Mutating a minibinder against a tetratricopeptide repeat protein

The target is a tetratricopeptide repeat protein from Winogradskyella.

Target sequence: MSDICLNHIENYWKTRTKISNQLFEEKQFEKALIDYKNAIYRSEVLNNHPSSCKELGIPFAQIYLVSCNNLINTYEELGNLSEVEKMLKRKIYFILHFKNSEHTDKTILQSELSRAALAYLNFTEQEGGHNKKQTQLYKTLKSEIRS

Starting binder sequence: MKPFEEMSLEELIEEQLRRAREYLEEKGKSPEEITDEDLDIVLGSFLEALEEKDPEPEEYLKAYDEMKRIVKERL

Computed backbone of the complex, before any changes:
Amino acid sequence: MSDICLNHIENYWKTRTKISNQLFEEKQFEKALIDYKNAIYRSEVLNNHPSSCKELGIPFAQIYLVSCNNLINTYEELGNLSEVEKMLKRKIYFILHFKNSEHTDKTILQSELSRAALAYLNFTEQEGGHNKKQTQLYKTLKSEIRS
Amino acid sequence: MKPFEEMSLEELIEEQLRRAREYLEEKGKSPEEITDEDLDIVLGSFLEALEEKDPEPEEYLKAYDEMKRIVKERL
Repeated sequence: MSDICLNHIENYWKTRTKISNQLFEEKQFEKALIDYKNAIYRSEVLNNHPSSCKELGIPFAQIYLVSCNNLINTYEELGNLSEVEKMLKRKIYFILHFKNSEHTDKTILQSELSRAALAYLNFTEQEGGHNKKQTQLYKTLKSEIRS
Repeated sequence: MKPFEEMSLEELIEEQLRRAREYLEEKGKSPEEITDEDLDIVLGSFLEALEEKDPEPEEYLKAYDEMKRIVKERL
């Protein structure tokens, strides 16, 4: 992937996210969802090039986590709770994958993992799934951040 | 190469070992020099395939840690 292509992908992400944010503010959640999905797809391409993104000053982890949060908020507004759960899991996978990367800010990932883990636990409790294993999961995820 | 979802566990392990050795050769590193960050890079495709199964976060973490352990052990 060339540096020109990566910069183009970042700019496309910014544009789609800006359009989607406006649609979200206007409460056009179905339309916002379409553009947020286009945005997160581009952020996933950036995730495959962490070293090049760092060299270019492209904050790929922040970009991806913003896209995840935007989709979560939009799915919540649409009442699509299965997709909310799926996106919360996708945030956790991403953070676990990149927690050791020299190309990311560990403090940002630590904060986002704590938030995602709590949101996921609360979500599963609301859906009637609370149990001892889920409590242990939360403790395990917190320990992965602090190591 | 066949898709990861068609591979047995042993086939998956051998593929990760092949990728790890190729990665180490490209970096000029010995197996003893491999870091968790290196393994996170090497295992990228394995993790993508794991994510497609929509696992519980505990299942994801367990599979991830176990694959890293196996690769470190057999390098």

All structures and effects here are computed rather than measured, with each effect coming from a comparison of predicted interfaces.

Step 1 makes three mutations in the starting binder: Glu37Ala, Tyr60Phe and Lys68Gln. Glu37, in helix 2, rests against the target's Ser101 and Glu102 and hydrogen-bonds to the Glu102 backbone, despite their matching charges. In helix 3, Tyr60 lies against the target's Tyr93 and Leu96, and Lys68 is near the target's similarly charged Lys99. The combination is expected to reduce affinity greatly. No reliable binding arrangement emerges, so there are no new contacts to read, and the loss cannot be assigned to any one mutation.

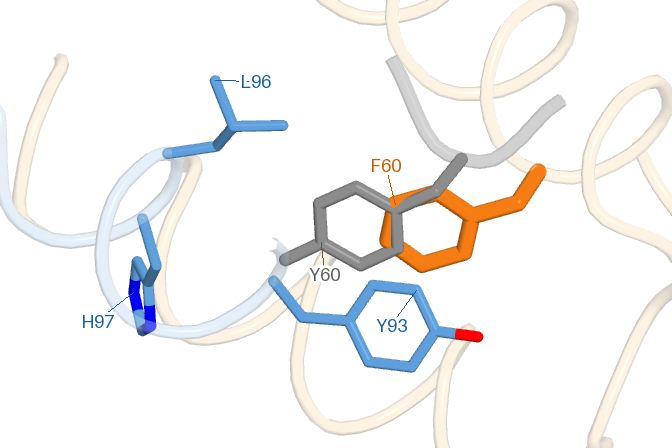
Tyr60Phe, overlaid on the earlier design's pose near Tyr93, Leu96 and His97, with the old side chain gray, the new one orange and target residues blue. These views use one predicted model apiece and draw its polar contacts as dashes; some don't hold up in repeat predictions, and the text doesn't count them.

Step 2 tries Glu51Lys in helix 2 of the starting binder. Glu51 forms a salt bridge with the target's Arg90 and touches its Tyr93. The predicted effect is negative. Lysine still meets Tyr93, but the salt bridge is gone, and the binder also loses contacts with the target's Ser101 and His97. Placing a positive charge near an arginine is a likely cause.

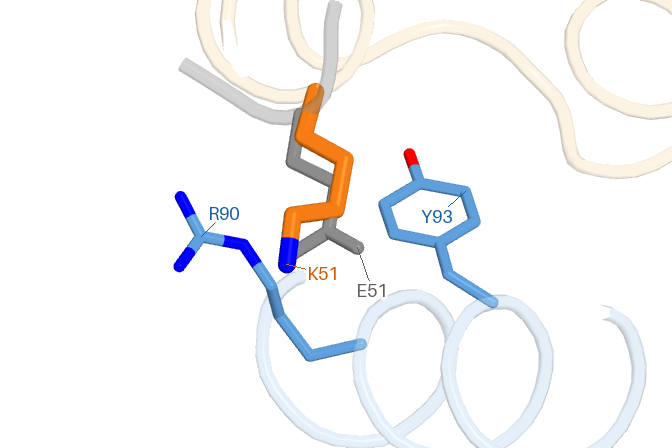
Glu51Lys with the target's Arg90 and Tyr93.

Step 3 introduces Glu58Asp in helix 3, where the glutamate only grazes the target's Lys133 and Leu137. This mutation is expected to enhance affinity, and the variant becomes the best design so far. Aspartate keeps the negative charge on a side chain one carbon shorter. It brushes the same residues just as lightly, so the contacts do not explain the gain.

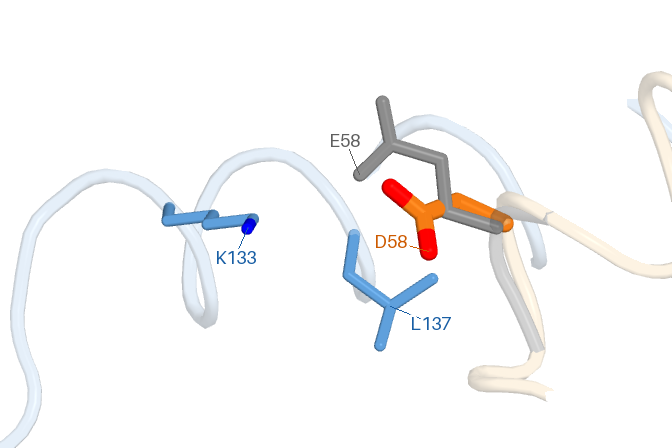
Glu58Asp with the target's Lys133 and Leu137.

Step 4, building on the Asp58 design, tests Glu56Asn in the loop between helices 2 and 3. Here Glu56 forms a salt bridge with the target's Lys89 and a hydrogen bond with its Tyr120, while lying near its negatively charged Glu85. The predicted effect is strongly negative, and the binder's placement becomes uncertain. Asparagine is shorter and neutral, so it probably cannot maintain these bonds, and any relief from repulsion by Glu85 seems not to compensate.

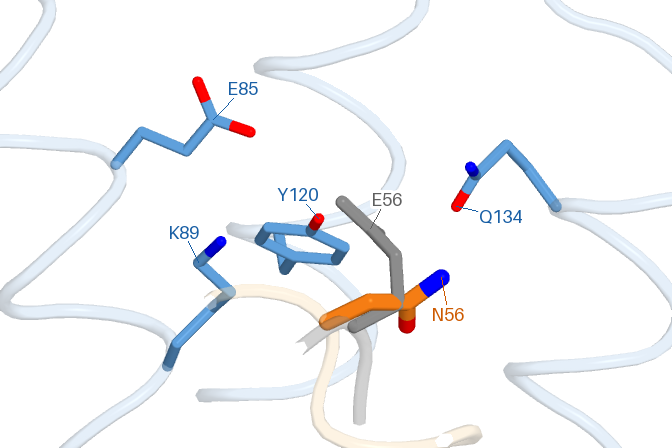
Glu56Asn, overlaid on the earlier pose, with the target's Glu85, Lys89 and Tyr120.

Step 5 combines Glu56Phe, Pro57Glu and Leu61Phe. Glu56 bonds to the target's Lys89 and Tyr120. Pro57, at the start of helix 3, nestles among the target's Lys89, Ile92, Tyr120 and Leu137, and Leu61 leans on its Leu96 and Glu144. A large reduction in affinity is expected. The prediction yields no dependable complex. Removing the loop's carboxylate, putting a charge in a largely nonpolar site and enlarging residue 61 could each contribute.

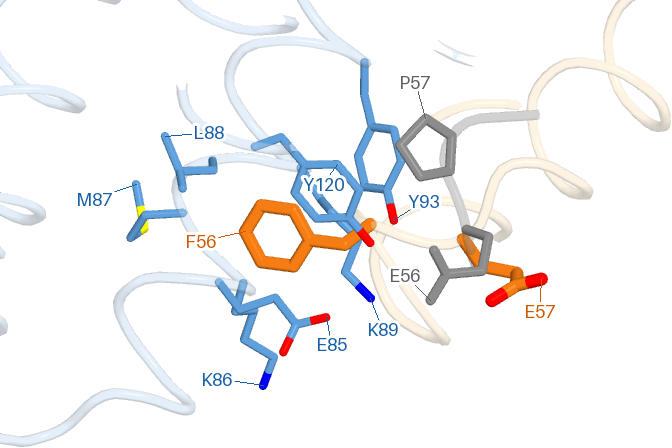
Glu56Phe and Pro57Glu, overlaid on the earlier pose, with target residues including Glu85, Lys89, Tyr93 and Tyr120.

Step 6 brings together Asp40Ser, Leu47Ala and Tyr60Phe. In helix 2, Asp40 makes a backbone hydrogen bond with the target's His97 and another hydrogen bond with its Asn100, while Leu47 rests on His97. Tyr60 sits against the target's Tyr93 and Leu96. The predicted effect is strongly positive, and all three mutations join Asp58 in the best design so far.

Ser40 now only skims His97, Ala47 has no lasting contact with the target, and Phe60 keeps the tyrosine's partners. Elsewhere, the binder's Asp58 gains contact with the target's Thr140, its Tyr64 gains a hydrogen bond to His97, and its Glu37 lets go of Ser101 and Glu102. The interface appears to shift its weight from helix 2 toward helix 3, though this step cannot say which mutation is responsible. Tyr60Phe was also part of step 1, so it is evidently not harmful in every setting.

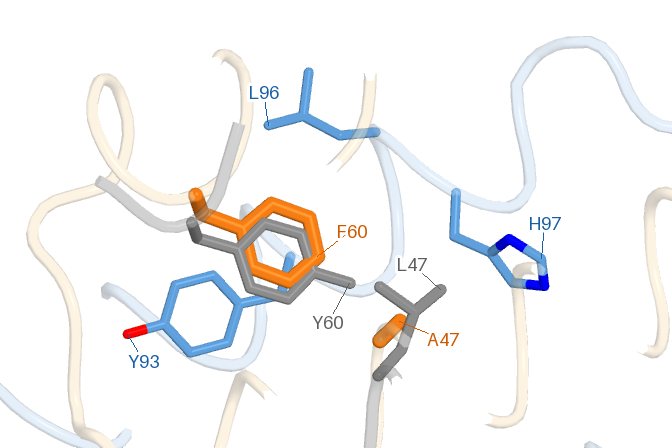
Tyr60Phe and Leu47Ala with the target's Tyr93, Leu96 and His97.

Step 7 applies Glu56Ala to this new design, in which Glu56 still bonds to the target's Lys89 and Tyr120. Affinity is expected to fall sharply. The binder finds no well-defined position. A methyl side chain can form neither a salt bridge nor a hydrogen bond, which supports the idea that these bonds anchor the loop.

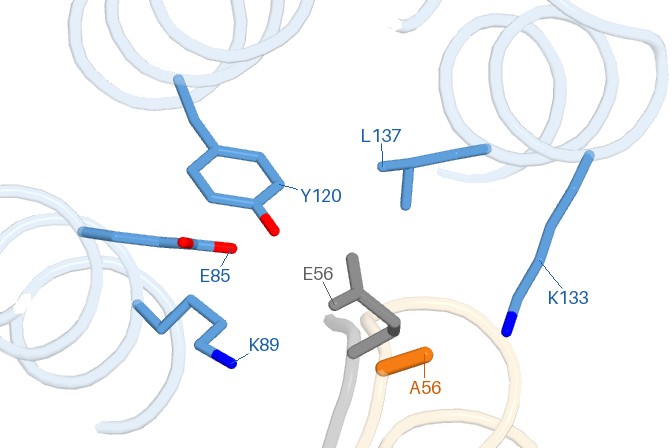
Glu56Ala, overlaid on the earlier pose, with target residues including Glu85, Lys89 and Tyr120.

Step 8 changes the neighboring loop residue with Pro55Ile. Pro55 lies against the target's Tyr93 and hydrogen-bonds to it through the backbone. For this mutation the predicted effect is strongly negative, with no trustworthy arrangement of the two chains. Isoleucine is also nonpolar, but it lacks the ring that restrains proline's backbone. That restraint may hold the loop in the shape needed to meet Tyr93.

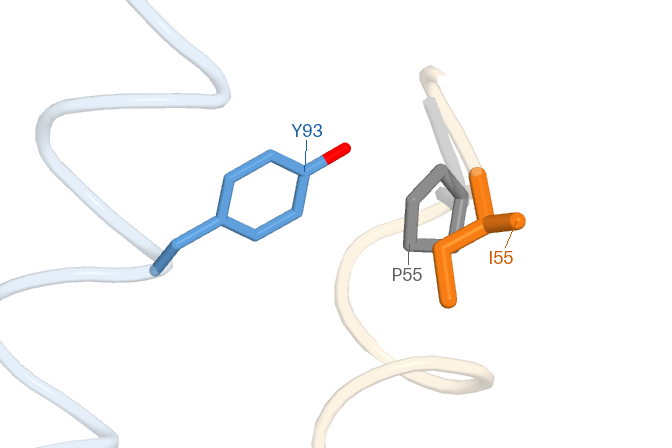
Pro55Ile with the target's Tyr93.

Step 9 restores three starting residues through Ser40Asp, Asp58Glu and Phe60Tyr. Ser40 lightly touches the target's His97, Asp58 rests on its Leu137 and Thr140, and Phe60 meets its Tyr93 and Leu96. Together these are expected to reduce affinity substantially. Asp40 recovers its backbone hydrogen bond with His97, Tyr60 keeps the same partners, and the binder's Glu37 bonds to the target's Ser101 and Glu102. However, Glu58 only grazes Leu137, and the binder's Pro57 loses contact with that residue. The extra bonds on helix 2 apparently do not make up for a looser helix 3. Leu47Ala, the only mutation left, seems insufficient by itself to account for the gain in step 6.

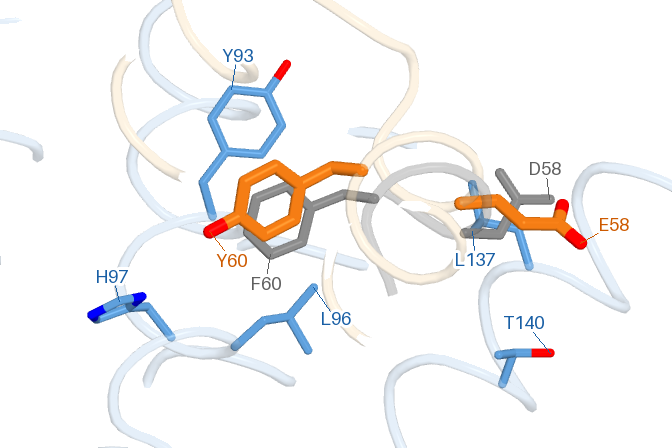
Phe60Tyr and Asp58Glu with the target's Tyr93, Leu96, His97, Leu137 and Thr140.

Step 10 tests Gly44Glu, Glu51Leu and Asp58Thr. Gly44, in helix 2, is just within reach of the target's His97, Glu51 touches its Tyr93, and Asp58 contacts its Leu137 and Thr140. The predicted effect on affinity is large and negative. The complex is too uncertain for its contacts to be interpreted. Crowding near His97 or the removal of either acidic side chain might be responsible, but the step does not separate them.

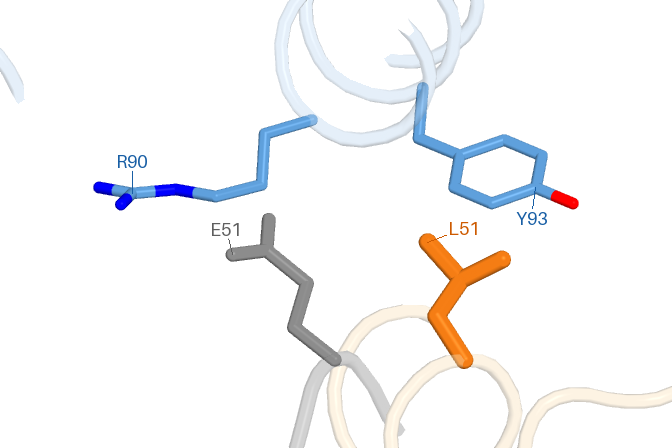
Glu51Leu with the target's Arg90 and Tyr93.

Step 11 makes Asp58Glu alone, lengthening the side chain that rests on the target's Leu137 and Thr140. This is expected to reduce affinity greatly. Glu58 makes only glancing contact with Lys133 and Leu137 and no longer sits on Thr140. Meanwhile, the binder's Glu37 gains a hydrogen bond to the target's His103, and its Lys68 comes near the target's positive Lys99. The result agrees with step 3. Since both residues carry the same charge, the shorter aspartate probably just fits better at the start of helix 3.

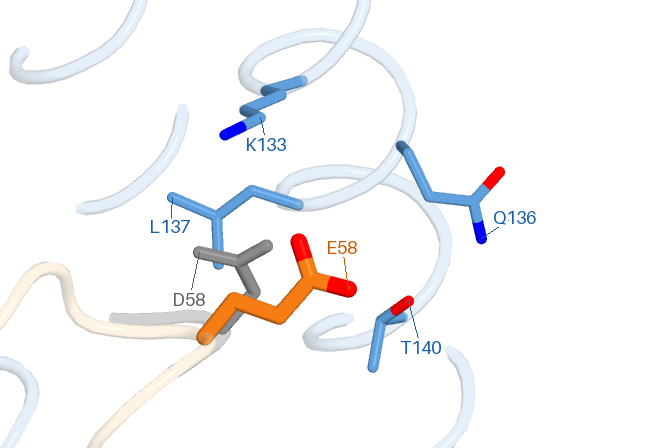
Asp58Glu with the target's Lys133, Gln136, Leu137 and Thr140.

Step 12 combines Asp54Leu, Glu56Ala and Leu61Phe. The loop's Asp54 holds the target's Lys89 through a salt bridge and a backbone hydrogen bond. Glu56 bonds to Lys89 and Tyr120, and Leu61 touches the target's Leu96 and Glu144. A strongly negative effect is predicted, and no convincing complex forms. Lys89 is left without its acidic partners, but Glu56Ala had a similar result alone, so little can be learned about the other two mutations.

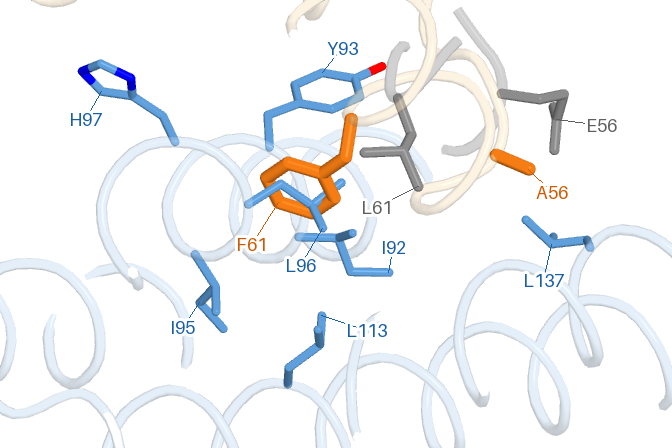
Glu56Ala and Leu61Phe, overlaid on the earlier pose, with target residues including Ile92, Tyr93, Leu96 and Leu137.

Step 13 introduces Glu56Gln, Glu59Asp and Phe60Gly. Glu56 engages the target's Lys89 and Tyr120, Glu59 in helix 3 has no persistent contact with the target, and Phe60 covers its Tyr93 and Leu96. Expected affinity drops steeply. The binder's position is unresolved. Glutamine keeps glutamate's length without its charge, while glycine removes the aromatic ring and tends to destabilize helices. Either change could plausibly explain the loss.

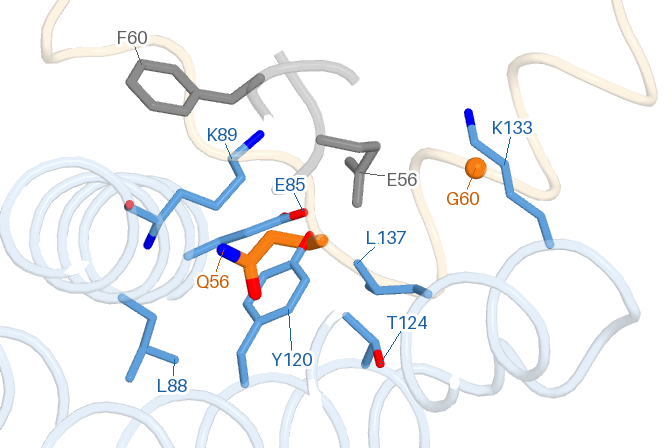
Glu56Gln and Phe60Gly, overlaid on the earlier pose, with target residues including Glu85, Lys89, Tyr120 and Leu137.

Step 14 tries Glu56Asp, shortening the side chain that bonds to the target's Lys89 and Tyr120 while keeping its charge. The predicted effect is strongly negative. Asp56 makes only faint contact with Tyr120 and forms no salt bridge. The binder also loses the contact between Asp58 and the target's Thr140, and the hydrogen bond between Tyr64 and the target's His97. Charge alone appears insufficient here, and the carboxylate probably needs glutamate's reach.

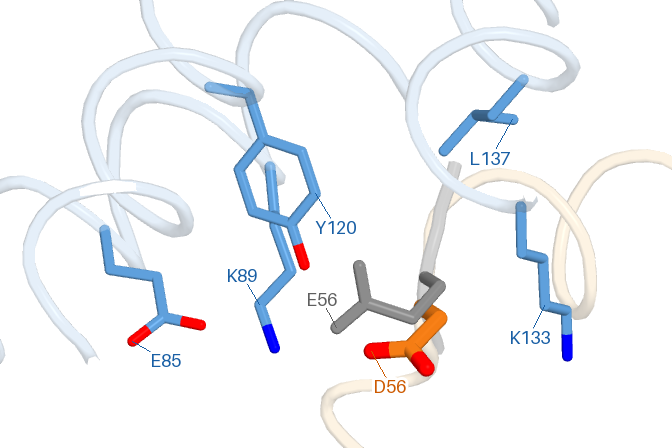
Glu56Asp with target residues including Glu85, Lys89 and Tyr120.

Step 15 tests Glu56Arg, reversing the charge of the residue that bonds to the target's Lys89 and Tyr120 and lies near its Glu85. The mutation is expected to reduce affinity by a wide margin. The binder adopts a different pose, with Arg56 against the target's Gln136. Although arginine could in principle pair with Glu85, losing the attraction to Lys89 seems to matter more.

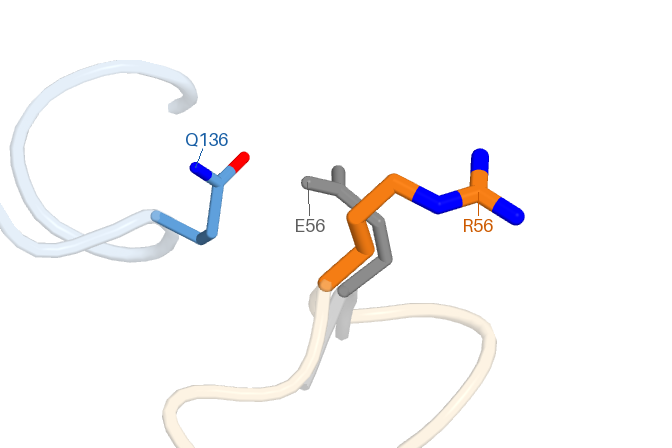
Glu56Arg with the target's Gln136, showing the old binder overlaid on the new pose.

Step 16 makes Glu56Val, putting a small branched side chain in place of the partner of the target's Lys89 and Tyr120. Its predicted effect is a large loss of affinity. No credible pose is found. Like the other replacements at this position, valine cannot supply a negative charge at the end of a long side chain.

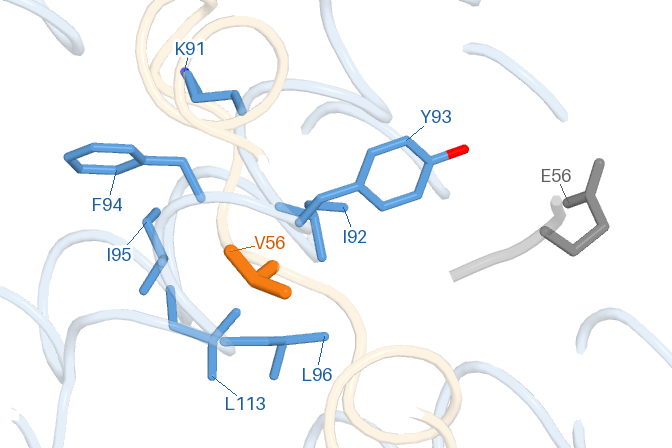
Glu56Val, overlaid on the earlier pose, with target residues including Ile92, Tyr93 and Leu96.

Step 17 makes Phe60Tyr alone, adding a hydroxyl to the ring that lies against the target's Tyr93 and Leu96. A marked reduction in affinity is expected. Tyr60 touches the same residues, and the binder's Glu37 even gains contacts with the target's Ser101 and His103, so the contacts offer no direct explanation. The hydroxyl may be costly to bury against this largely nonpolar patch. This isolated reversal supports Phe60 as a contributor to the gain in step 6.

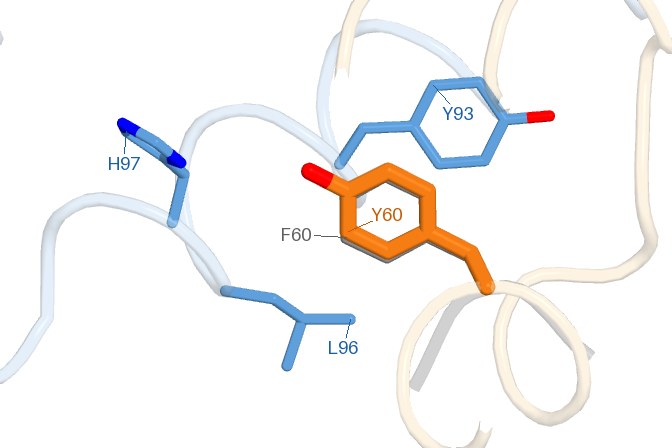
Phe60Tyr with the target's Tyr93, Leu96 and His97.

Step 18 combines Glu48Pro, Glu56Arg and Glu59His. Glu48, in helix 2, brushes the target's Asn48, Glu56 bonds to its Lys89 and Tyr120, and Glu59 makes no consistent contact. The predicted effect is strongly negative, leaving no reliable picture of the complex. Glu56Arg was already unfavorable alone, and a proline within helix 2 may add further disruption.

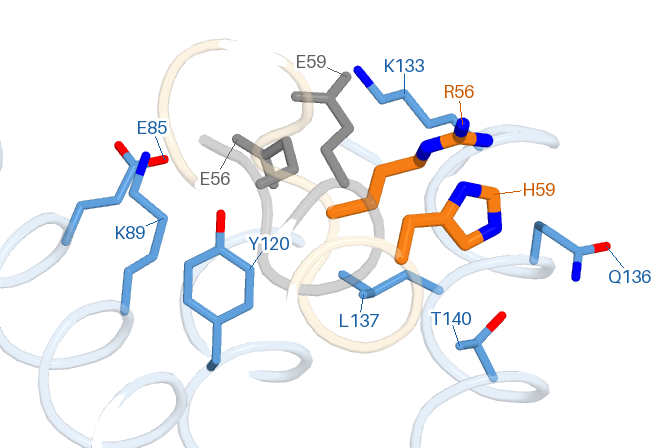
Glu56Arg and Glu59His, overlaid on the earlier pose, with target residues including Glu85, Lys89, Tyr120 and Gln136.

The best design overall is the one from step 6, carrying Asp40Ser, Leu47Ala, Glu58Asp and Tyr60Phe. Its interface is predicted with confidence, and it is expected to have much higher affinity than the starting binder.

Final binder sequence: MKPFEEMSLEELIEEQLRRAREYLEEKGKSPEEITDEDLSIVLGSFAEALEEKDPEPDEFLKAYDEMKRIVKERL

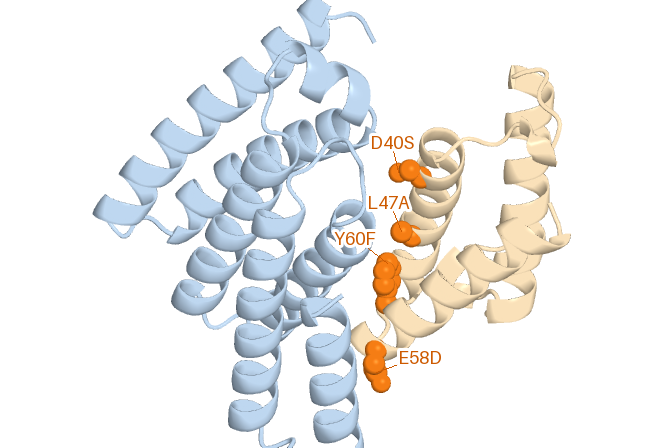
The whole final complex, with the target pale blue, the binder pale orange and side chains that differ from the start shown as orange spheres.

Against this target, the predictions favor an interface carried by the binder's loop from Asp54 to Glu56 and the helix that follows. Position 56 needs glutamate, with the charge and length to engage the target's Lys89 and Tyr120, and position 55 favors proline against the target's Tyr93. Position 58 favors the short aspartate beside the target's Leu137 and Thr140, and position 60 favors phenylalanine over tyrosine against Tyr93 and Leu96. The binder's Asp54 pairs with Lys89, Pro57 and Leu61 supply nonpolar contact, and Tyr64 hydrogen-bonds to the target's His97, though none of these was tested alone.

The predictions argue against replacing Glu56 or Pro55, lengthening residue 58, adding a hydroxyl at 60 or placing a positive charge at 51 near the target's Arg90. Small residues at binder positions 40 and 47 are compatible with the best result, but their separate contributions are unknown. Extra contacts between the binder's Glu37 and the target's Ser101 to His103 appear in several designs with lower predicted affinity, so they do not seem worth pursuing at the expense of the loop and helix 3.